# Minibinder variants against a MobA-like NTP transferase domain

A helical histidine, surrounded by binder side chains, marks this site on a MobA-like NTP transferase domain-containing protein from unclassified Gammaproteobacteria. The binder is an 86-residue minibinder. All structures and binding changes here come from computer modelling, with nothing measured at the bench.

Target sequence: MRDLSSTDNRPGFLVLAAGSARRFGSNKLLTNLDDKPVIQHCLDTLLETKHPIAVVSNANDILAQNLLSNAPVMNIPYRPQCDTLHGLGYSLAHGIEHTRHWNGWVICLADMPWIQAGTYTQTINALSHSAITRPIYSPTQQIGHPVGFDSHYRDQLLALTGDQGAISIVSRNKSTLSLIEVEDYGILLDIDLPSDLNRGP

Starting binder: MEEPEVTIIRQINPPSDDDAFTAEQIAEIEKFIAEGYNIFPRKNEKGEAVSVSFSESVNAKALSKSKPLTKEELKKLLKELKKRLK

This is the structural model for those sequences.
Amino acid sequence: MRDLSSTDNRPGFLVLAAGSARRFGSNKLLTNLDDKPVIQHCLDTLLETKHPIAVVSNANDILAQNLLSNAPVMNIPYRPQCDTLHGLGYSLAHGIEHTRHWNGWVICLADMPWIQAGTYTQTINALSHSAITRPIYSPTQQIGHPVGFDSHYRDQLLALTGDQGAISIVSRNKSTLSLIEVEDYGILLDIDLPSDLNRGP
Amino acid sequence: MEEPEVTIIRQINPPSDDDAFTAEQIAEIEKFIAEGYNIFPRKNEKGEAVSVSFSESVNAKALSKSKPLTKEELKKLLKELKKRLK
Repeated sequence: MRDLSSTDNRPGFLVLAAGSARRFGSNKLLTNLDDKPVIQHCLDTLLETKHPIAVVSNANDILAQNLLSNAPVMNIPYRPQCDTLHGLGYSLAHGIEHTRHWNGWVICLADMPWIQAGTYTQTINALSHSAITRPIYSPTQQIGHPVGFDSHYRDQLLALTGDQGAISIVSRNKSTLSLIEVEDYGILLDIDLPSDLNRGP
Repeated sequence: MEEPEVTIIRQINPPSDDDAFTAEQIAEIEKFIAEGYNIFPRKNEKGEAVSVSFSESVNAKALSKSKPLTKEELKKLLKELKKRLK
């Protein structure tokens, strides 16, 4: 049953969900947006794409762990060993380590609940011809999330530390970046403050 | 030294990799071909196109993993897509 062929031939979605929401004032990803947790909006949309999904989650957040245990995704709990191993880059590298067998990764932010399934699909599909992929909002030419990397970048993703996110790799490799035109404003909308819950398209 | 030219892609996907492209999608693909876009299909294990990407320019570094279709290959693609619609 479980021999779903080699997973080395497929890219997947790696969702970053282990961060602190100090400016939000409560558990941001579990706060309801339209009667559903913010993170659940992201997961439901990704599940429509039928690609593998892994979530780098906060190991210390019991409610998040419960939510993820009931979802058809790979849960990758993240707990820094000490205060010196914290930050976005470490959690991303941790996720890459547990998905080394994928041939590409689309890095998704769990606090972006308004990105459409078509945008995720286009970003991951473009890894067939491009090593780095990002959507661009065609009306204003603003570049957004998520961010795709093929396996060429595995070692660079594994080497991320501290406050370095996936964008640091993009900035050093702009010549290999392809921008996929979309009409999805959600690629620009994250939730950082409670007032952001009202920003939806 | 200049900044690299930005590579912009447009993409058409059927509802799933198992679905045929719709007639509207095929018409849009024909329009991009007529406008001179470079065409990059993604193919399944059977060699069938399940996604089509378009670019006005070819930046070899950004599009390093594939080559655009030739005119002969484009004719074959369109015939295949229309056959599957039926």

The histidine is target His129, and binder Ile9, Phe40, Ser53, Leu63 and Lys65 all meet it. On one side, the binder's first strand pairs with the target strand carrying Leu179 and Glu181. Along the helix, binder Gln11, Asn13 and Arg42 hydrogen-bond to target Gln122 or Asn125. Every mutation is in the binder, and each variant is built on and compared with the template, the best design so far.

## p.Gln11Met + p.Arg42Tyr

Gln11, on the first strand, rests against target Gln122 and hydrogen-bonds to its backbone. Arg42, on the second, hydrogen-bonds to target Asn125 and lies against it and Ser128. Together the mutations are predicted to be tolerated, with little change, and the template stays.

Both hydrogen bonds go, but Met11 reaches target Ala126 and Ile180 as well as Gln122, and Tyr42 still covers Asn125 and Ser128. Binder Asn13 switches its bond from Asn125 to Gln122, and binder Asp18 gains a salt bridge to target Lys50. These gains may offset the losses.

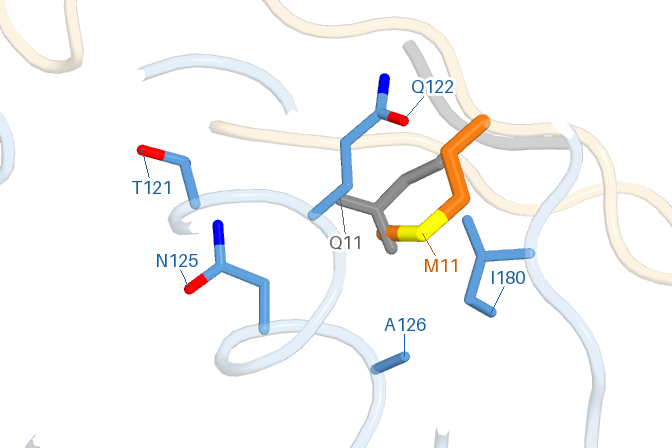
Close-up of p.Gln11Met by target Gln122, Ala126 and Ile180, with the old side chain gray, the new one orange and target residues blue. Dashes in these pictures mark polar contacts in a single prediction; the text follows the consensus of the predictions, so the two can differ.

## p.Arg42Tyr

The arginine that bonds to target Asn125 and leans on Ser128 now changes alone. This variant is predicted to bind more weakly and is dropped.

Tyr42 touches only Ser128, although binder Ser51 comes to rest on Asn125. A rigid ring probably cannot reproduce arginine's flexible hydrogen-bonding reach, and the comparison suggests that Met11 compensates in the previous variant.

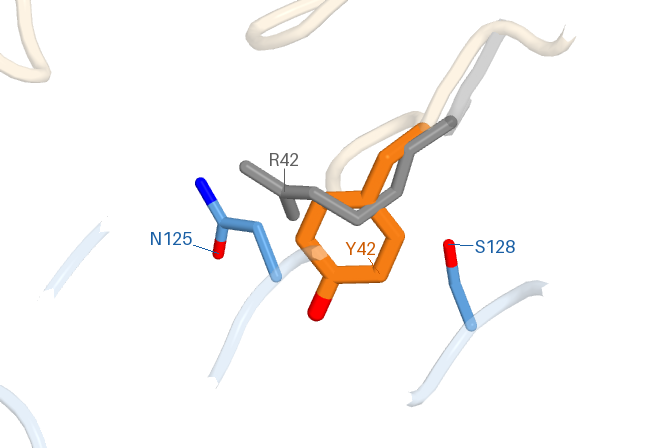
Close-up of p.Arg42Tyr with target Asn125 and Ser128.

## p.Leu63Asn

Leu63 sits in a loop and lies against target His129. Replacing it is predicted to be advantageous, and Asn63 enters the template.

The asparagine has no lasting contact with the target. The pose shifts and the strand pairing slips: binder Val6 replaces Thr7 as backbone partner of target Leu179, binder Glu5 pairs with target Leu177, and binder Pro4 settles on Leu179. The gain may come from this rearrangement, since the local contacts do not explain it.

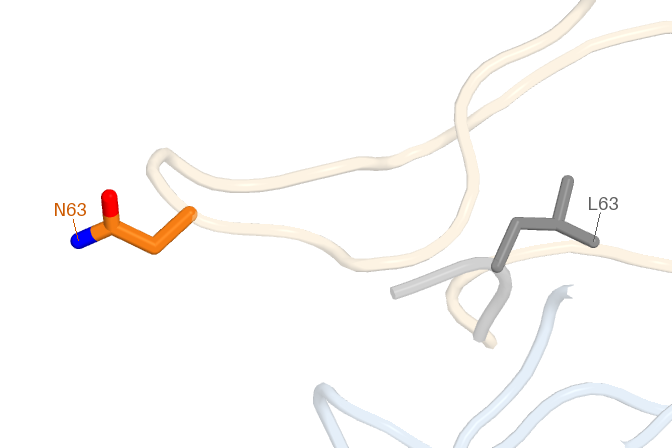
Close-up of p.Leu63Asn, with the old binder laid onto the new pose and no target residue near enough to draw.

## p.Glu2Ser + p.Pro4Asp + p.Val6Pro + p.Pro41Val

In the N-terminal loop, Glu2 touches target Lys174, Pro4 touches Leu179, and Val6 makes backbone hydrogen bonds with Ser178 and Leu179. Pro41, on the second strand, grazes target Ser128. The set is predicted to be severely damaging and is discarded.

No reliable binding mode emerges. Proline lacks the amide hydrogen used in strand pairing, which makes Pro6 a suspect, but no mutation is isolated here.

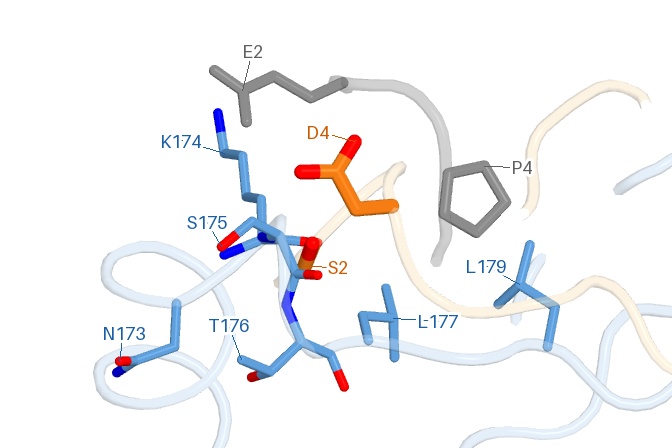
Close-up of p.Glu2Ser + p.Pro4Asp near target Lys174 and Leu179, with the variant laid onto the earlier pose.

## p.Asn13Met + p.Asn63Phe

Asn13, in the loop after the first strand, hydrogen-bonds to target Asn125, while Asn63 holds no regular contact. Weaker binding is predicted, so the template is unchanged.

Met13 gives up the hydrogen bond and lies against target Thr121 and Gln122. Phe63 meets His129, and the pose shifts so that binder Thr7 again pairs with Leu179. Either the lost bond or the shift could account for the decline.

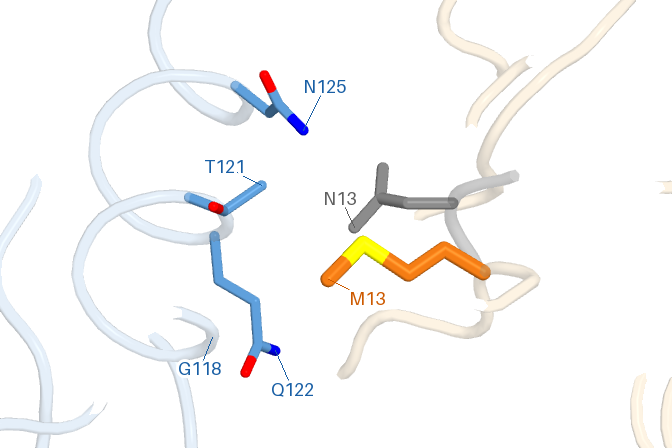
Close-up of p.Asn13Met with target Thr121, Gln122 and Asn125.

## p.Val50Gly + p.Asn63Phe

Neither Val50, on the third strand, nor loop residue Asn63 engages the target consistently. The variant is predicted to bind more tightly and becomes the template, carrying Gly50 and Phe63.

Phe63 rests on target His129, a natural partner for an aromatic ring, while Gly50 stays clear of the target. The pose shifts, with binder Thr7 and Ile9 pairing with target Leu179 and binder Ile8 touching Glu181. The ring contact is a plausible contributor, but an indirect effect of Gly50 cannot be excluded.

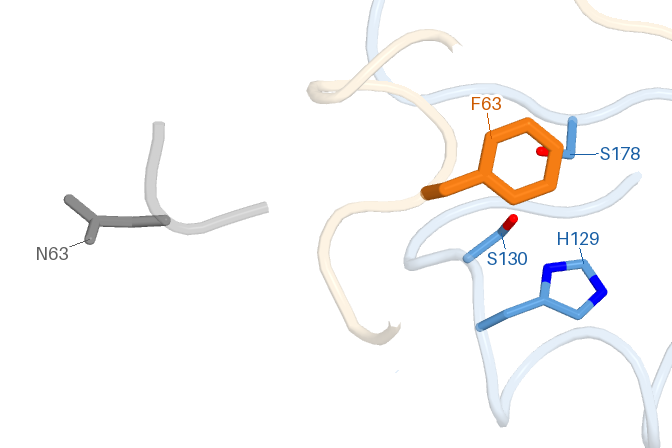
Close-up of p.Asn63Phe with target His129, Ser130 and Ser178, the old binder laid onto the new pose.

## p.Asn13Met

Asn13, still hydrogen-bonded to target Asn125, is the only residue changed. The mutation is predicted to be damaging, and the asparagine stays.

Met13 spreads over target Gly118, Thr121 and Gln122. Nonpolar contact on this largely polar stretch apparently does not repay the lost amide bond, which also fits the earlier Met13 variant.

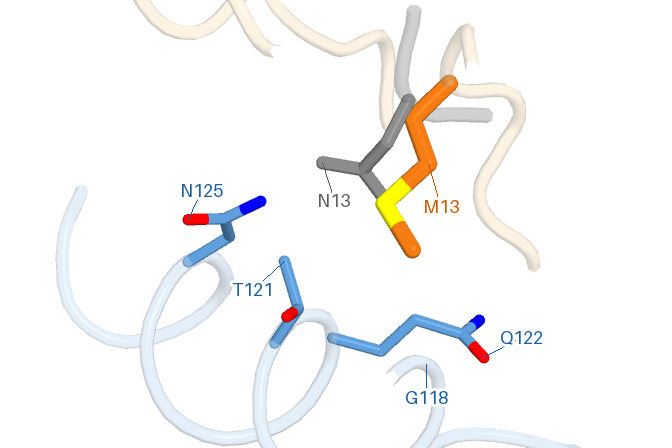
Close-up of p.Asn13Met with target Gly118, Thr121, Gln122 and Asn125.

## p.Pro41Thr

Pro41 lies between interface residues Phe40 and Arg42 but has no persistent target contact in this template. Much weaker binding is predicted, and proline is kept.

Thr41 just brushes target Ser128. The pose shifts and the strand slips, with binder Val6 pairing with target Leu179 in place of Thr7 and Ile9. Proline may hold the second strand in shape, an inference consistent with the Val41 variant. A similar slip accompanies the gain with Asn63, so register alone does not explain the loss.

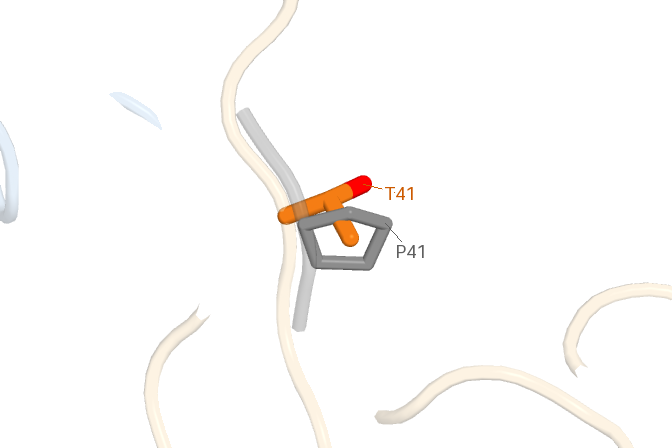
Close-up of p.Pro41Thr, with no target residue near enough to draw.

## p.Pro4Asp + p.Ala20Pro + p.Ser66Ala + p.Leu85Ala

Loop residue Ser66 touches target His129. Pro4 and Ala20, in loops, and Leu85, in the second helix, have no sustained contact. The combination is predicted to be advantageous, and all four mutations pass into the template.

Ala66 keeps the His129 contact, the other new residues stay off the target, and binder Lys65 loses touch with Ser128. The contacts do not explain the gain. Pro20 might stiffen its loop or Ala66 suit the histidine ring better, but neither is tested alone.

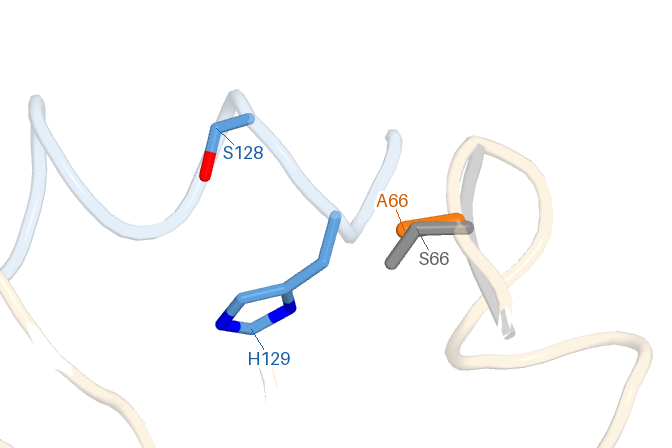
Close-up of p.Ser66Ala with target Ser128 and His129.

## p.Val6Arg

Val6, just before the first strand, sits against target Leu179. This mutation is predicted to be highly damaging and is not kept.

The modelling finds no dependable placement for the binder. Compact, β-branched valine suits an extended backbone and a leucine neighbour, whereas a long, charged arginine probably fits poorly there.

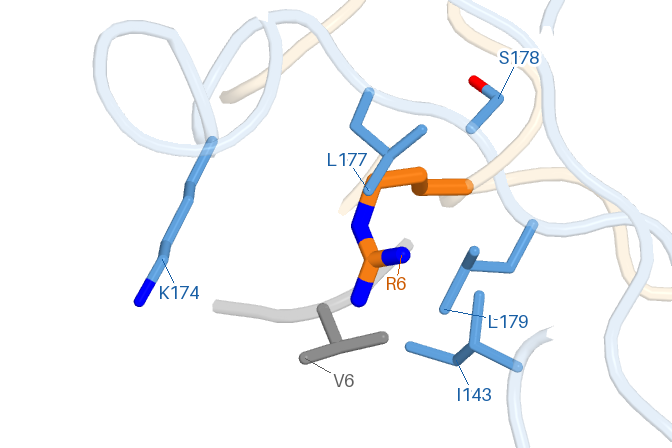
Close-up of p.Val6Arg near target Lys174 and Leu179, with the variant laid onto the earlier pose.

## p.Phe40Tyr + p.Ser51Asp + p.Lys61His + p.Lys65Gln

Phe40 contacts target His129, Ser51 on the third strand skims Asn125, and loop residue Lys61 leans on Ser175. Lys65 forms a salt bridge with target Asp150, hydrogen-bonds to the backbones of Leu127 and His129, and touches Ser130. The variant is predicted to bind far more weakly, leaving the template in place.

Tyr40 keeps its contact and Asp51 bonds to Asn125, but binder Asn13 loses its own bond there. His61 hardly reaches Ser175, and Gln65 disengages. Losing the lysine's charge and reach is a likely cause, though the other mutations may contribute.

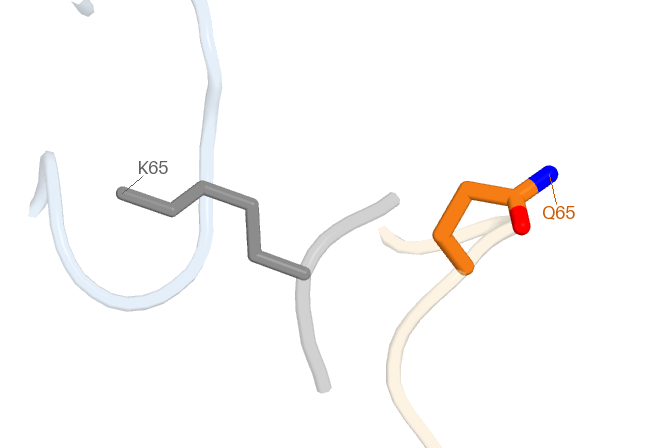
Close-up of p.Lys65Gln, with the old binder laid onto the new pose and no target residue near enough to draw.

## p.Ala62His + p.Phe63Asn

The backbone of Ala62 hydrogen-bonds to target Ser130, Ser175 and Ser178, and Phe63 lies against His129. A large loss of binding is predicted, and neither mutation is retained.

His62 touches Ser175 without those bonds, Asn63 makes only glancing contacts, and binder Ser64 and Lys65 lose their backbone bonds to His129. A new salt bridge from binder Arg10 to target Glu181 does not make up for this. Since Asn63 is favorable in an earlier setting, bulky His62 may be displacing the loop, although the two effects are not separated.

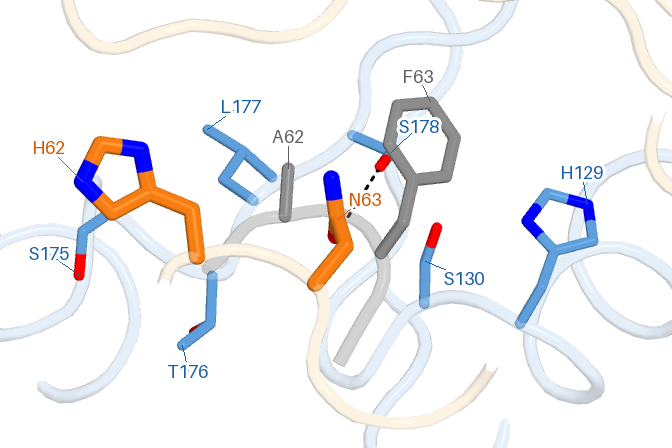
Close-up of p.Ala62His + p.Phe63Asn with target His129, Ser130, Ser175 and Ser178.

## p.Ser51Asn + p.Lys61Tyr

Ser51 makes marginal contact with target Asn125, and Lys61 rests on Ser175. The pair is predicted to be strongly damaging and is set aside.

No convincing complex forms in the model. Both variants that enlarge residue 51 and put a ring at 61 fare badly, but which position matters is unresolved.

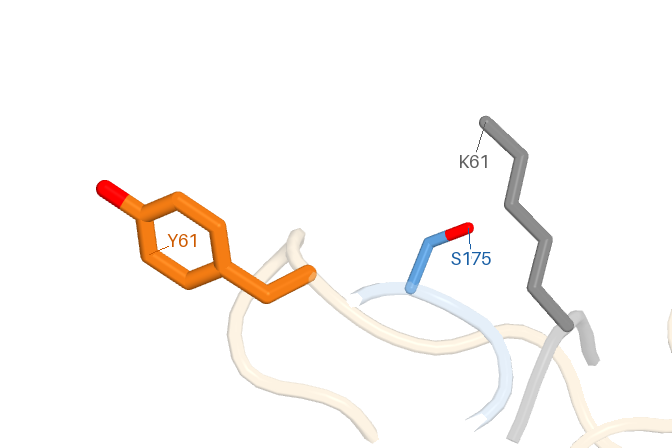
Close-up of p.Lys61Tyr by target Ser175, with the variant laid onto the earlier pose.

## p.Gln11His

Gln11 lies along target Gln122 and hydrogen-bonds to its backbone. With histidine here the binder is predicted to bind much more weakly, so glutamine remains.

The binder's position becomes uncertain. Because methionine is tolerated alongside Tyr42 without that bond, the problem may be shape: a slender, flexible chain could fit where a ring cannot.

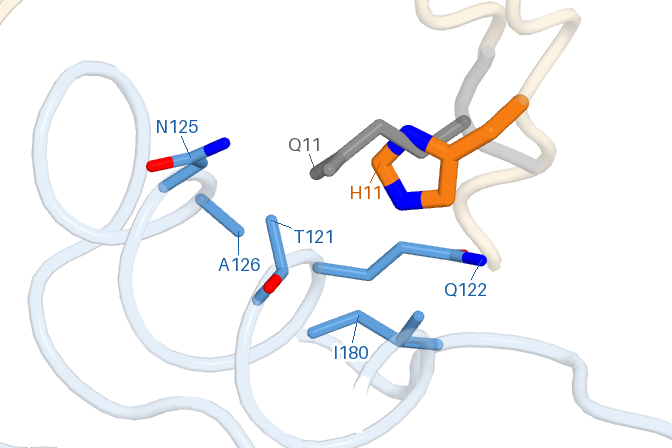
Close-up of p.Gln11His with target Gln122, Ala126 and Ile180.

## p.Asp17Trp + p.Phe40Tyr + p.Asn59Gln + p.Ala66Ser

Phe40 and Ala66 both touch target His129. Among the other loop residues, Asn59 grazes target Ser175 and Asp17 has no stable contact. Binding is predicted to be far weaker, and the template stands.

There is no trustworthy pose to inspect. Tyr40 and Ser66 add hydroxyls around His129, but each keeps that contact in another design, so the cause remains open.

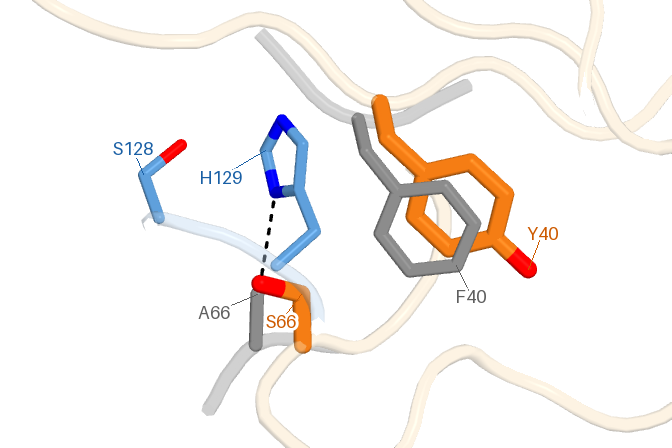
Close-up of p.Ala66Ser + p.Phe40Tyr with target Ser128 and His129.

## p.Ile9Val + p.Gln11His

Ile9 pairs through its backbone with target Leu179 and Glu181 and touches Ile180, while Gln11 bonds to the backbone of Gln122. These mutations are predicted to be severely damaging and are not carried forward.

The model yields no credible docking arrangement. His11 does this by itself, so the variant says little about valine at position 9.

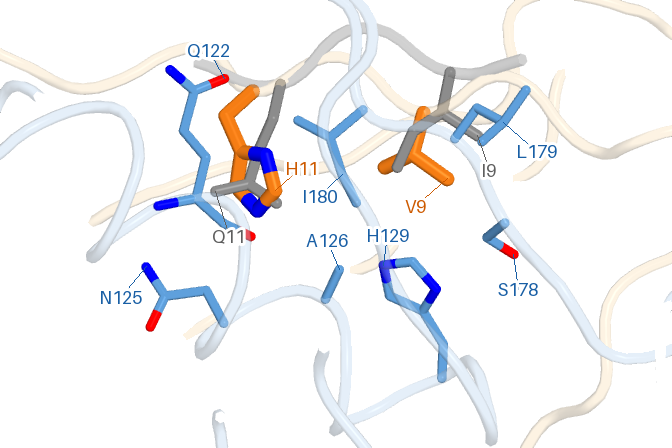
Close-up of p.Ile9Val + p.Gln11His with target Gln122, Leu179 and Ile180.

## The resulting design

The best design overall is the starting binder with p.Pro4Asp + p.Ala20Pro + p.Val50Gly + p.Leu63Phe + p.Ser66Ala + p.Leu85Ala. It is predicted to bind far more tightly than the start, with a confidently modelled interface.

Final binder: MEEDEVTIIRQINPPSDDDPFTAEQIAEIEKFIAEGYNIFPRKNEKGEAGSVSFSESVNAKAFSKAKPLTKEELKKLLKELKKRAK

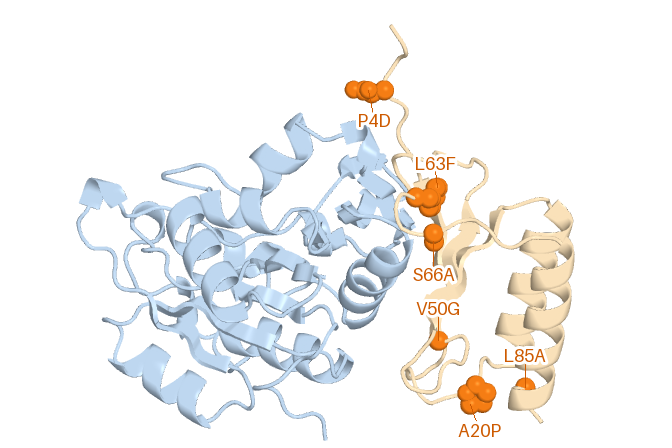
The whole final complex, with the target pale blue, the binder pale orange and side chains that differ from the start as orange spheres.

## What the predictions favor

At the target's Leu179 to Glu181 strand, the predictions favor backbone pairing through binder Thr7 and Ile9, with nonpolar Val6, Ile8 and Ile9 alongside. On the target helix they favor a slender side chain at binder position 11, and hydrogen-bonding Asn13 and Arg42 facing Asn125.

Around target His129, the best model places binder Phe40, Phe63, Ala66 and hydrogen-bonding Ser53. Small Ala62 appears to let its loop bond to the target's serines, and long, positive Lys65 reaches Asp150, though both are changed only in combination. Binder Glu45 forms salt bridges with target Arg2 and Arg10, but its importance is untested.

The clearest things to avoid are arginine at binder position 6, histidine at 11 and threonine in place of Pro41, with smaller predicted costs for methionine at 13 or tyrosine alone at 42. Combinations that put rings at 61 or 62, or remove the charge at 65, are also strongly disfavored in the predictions.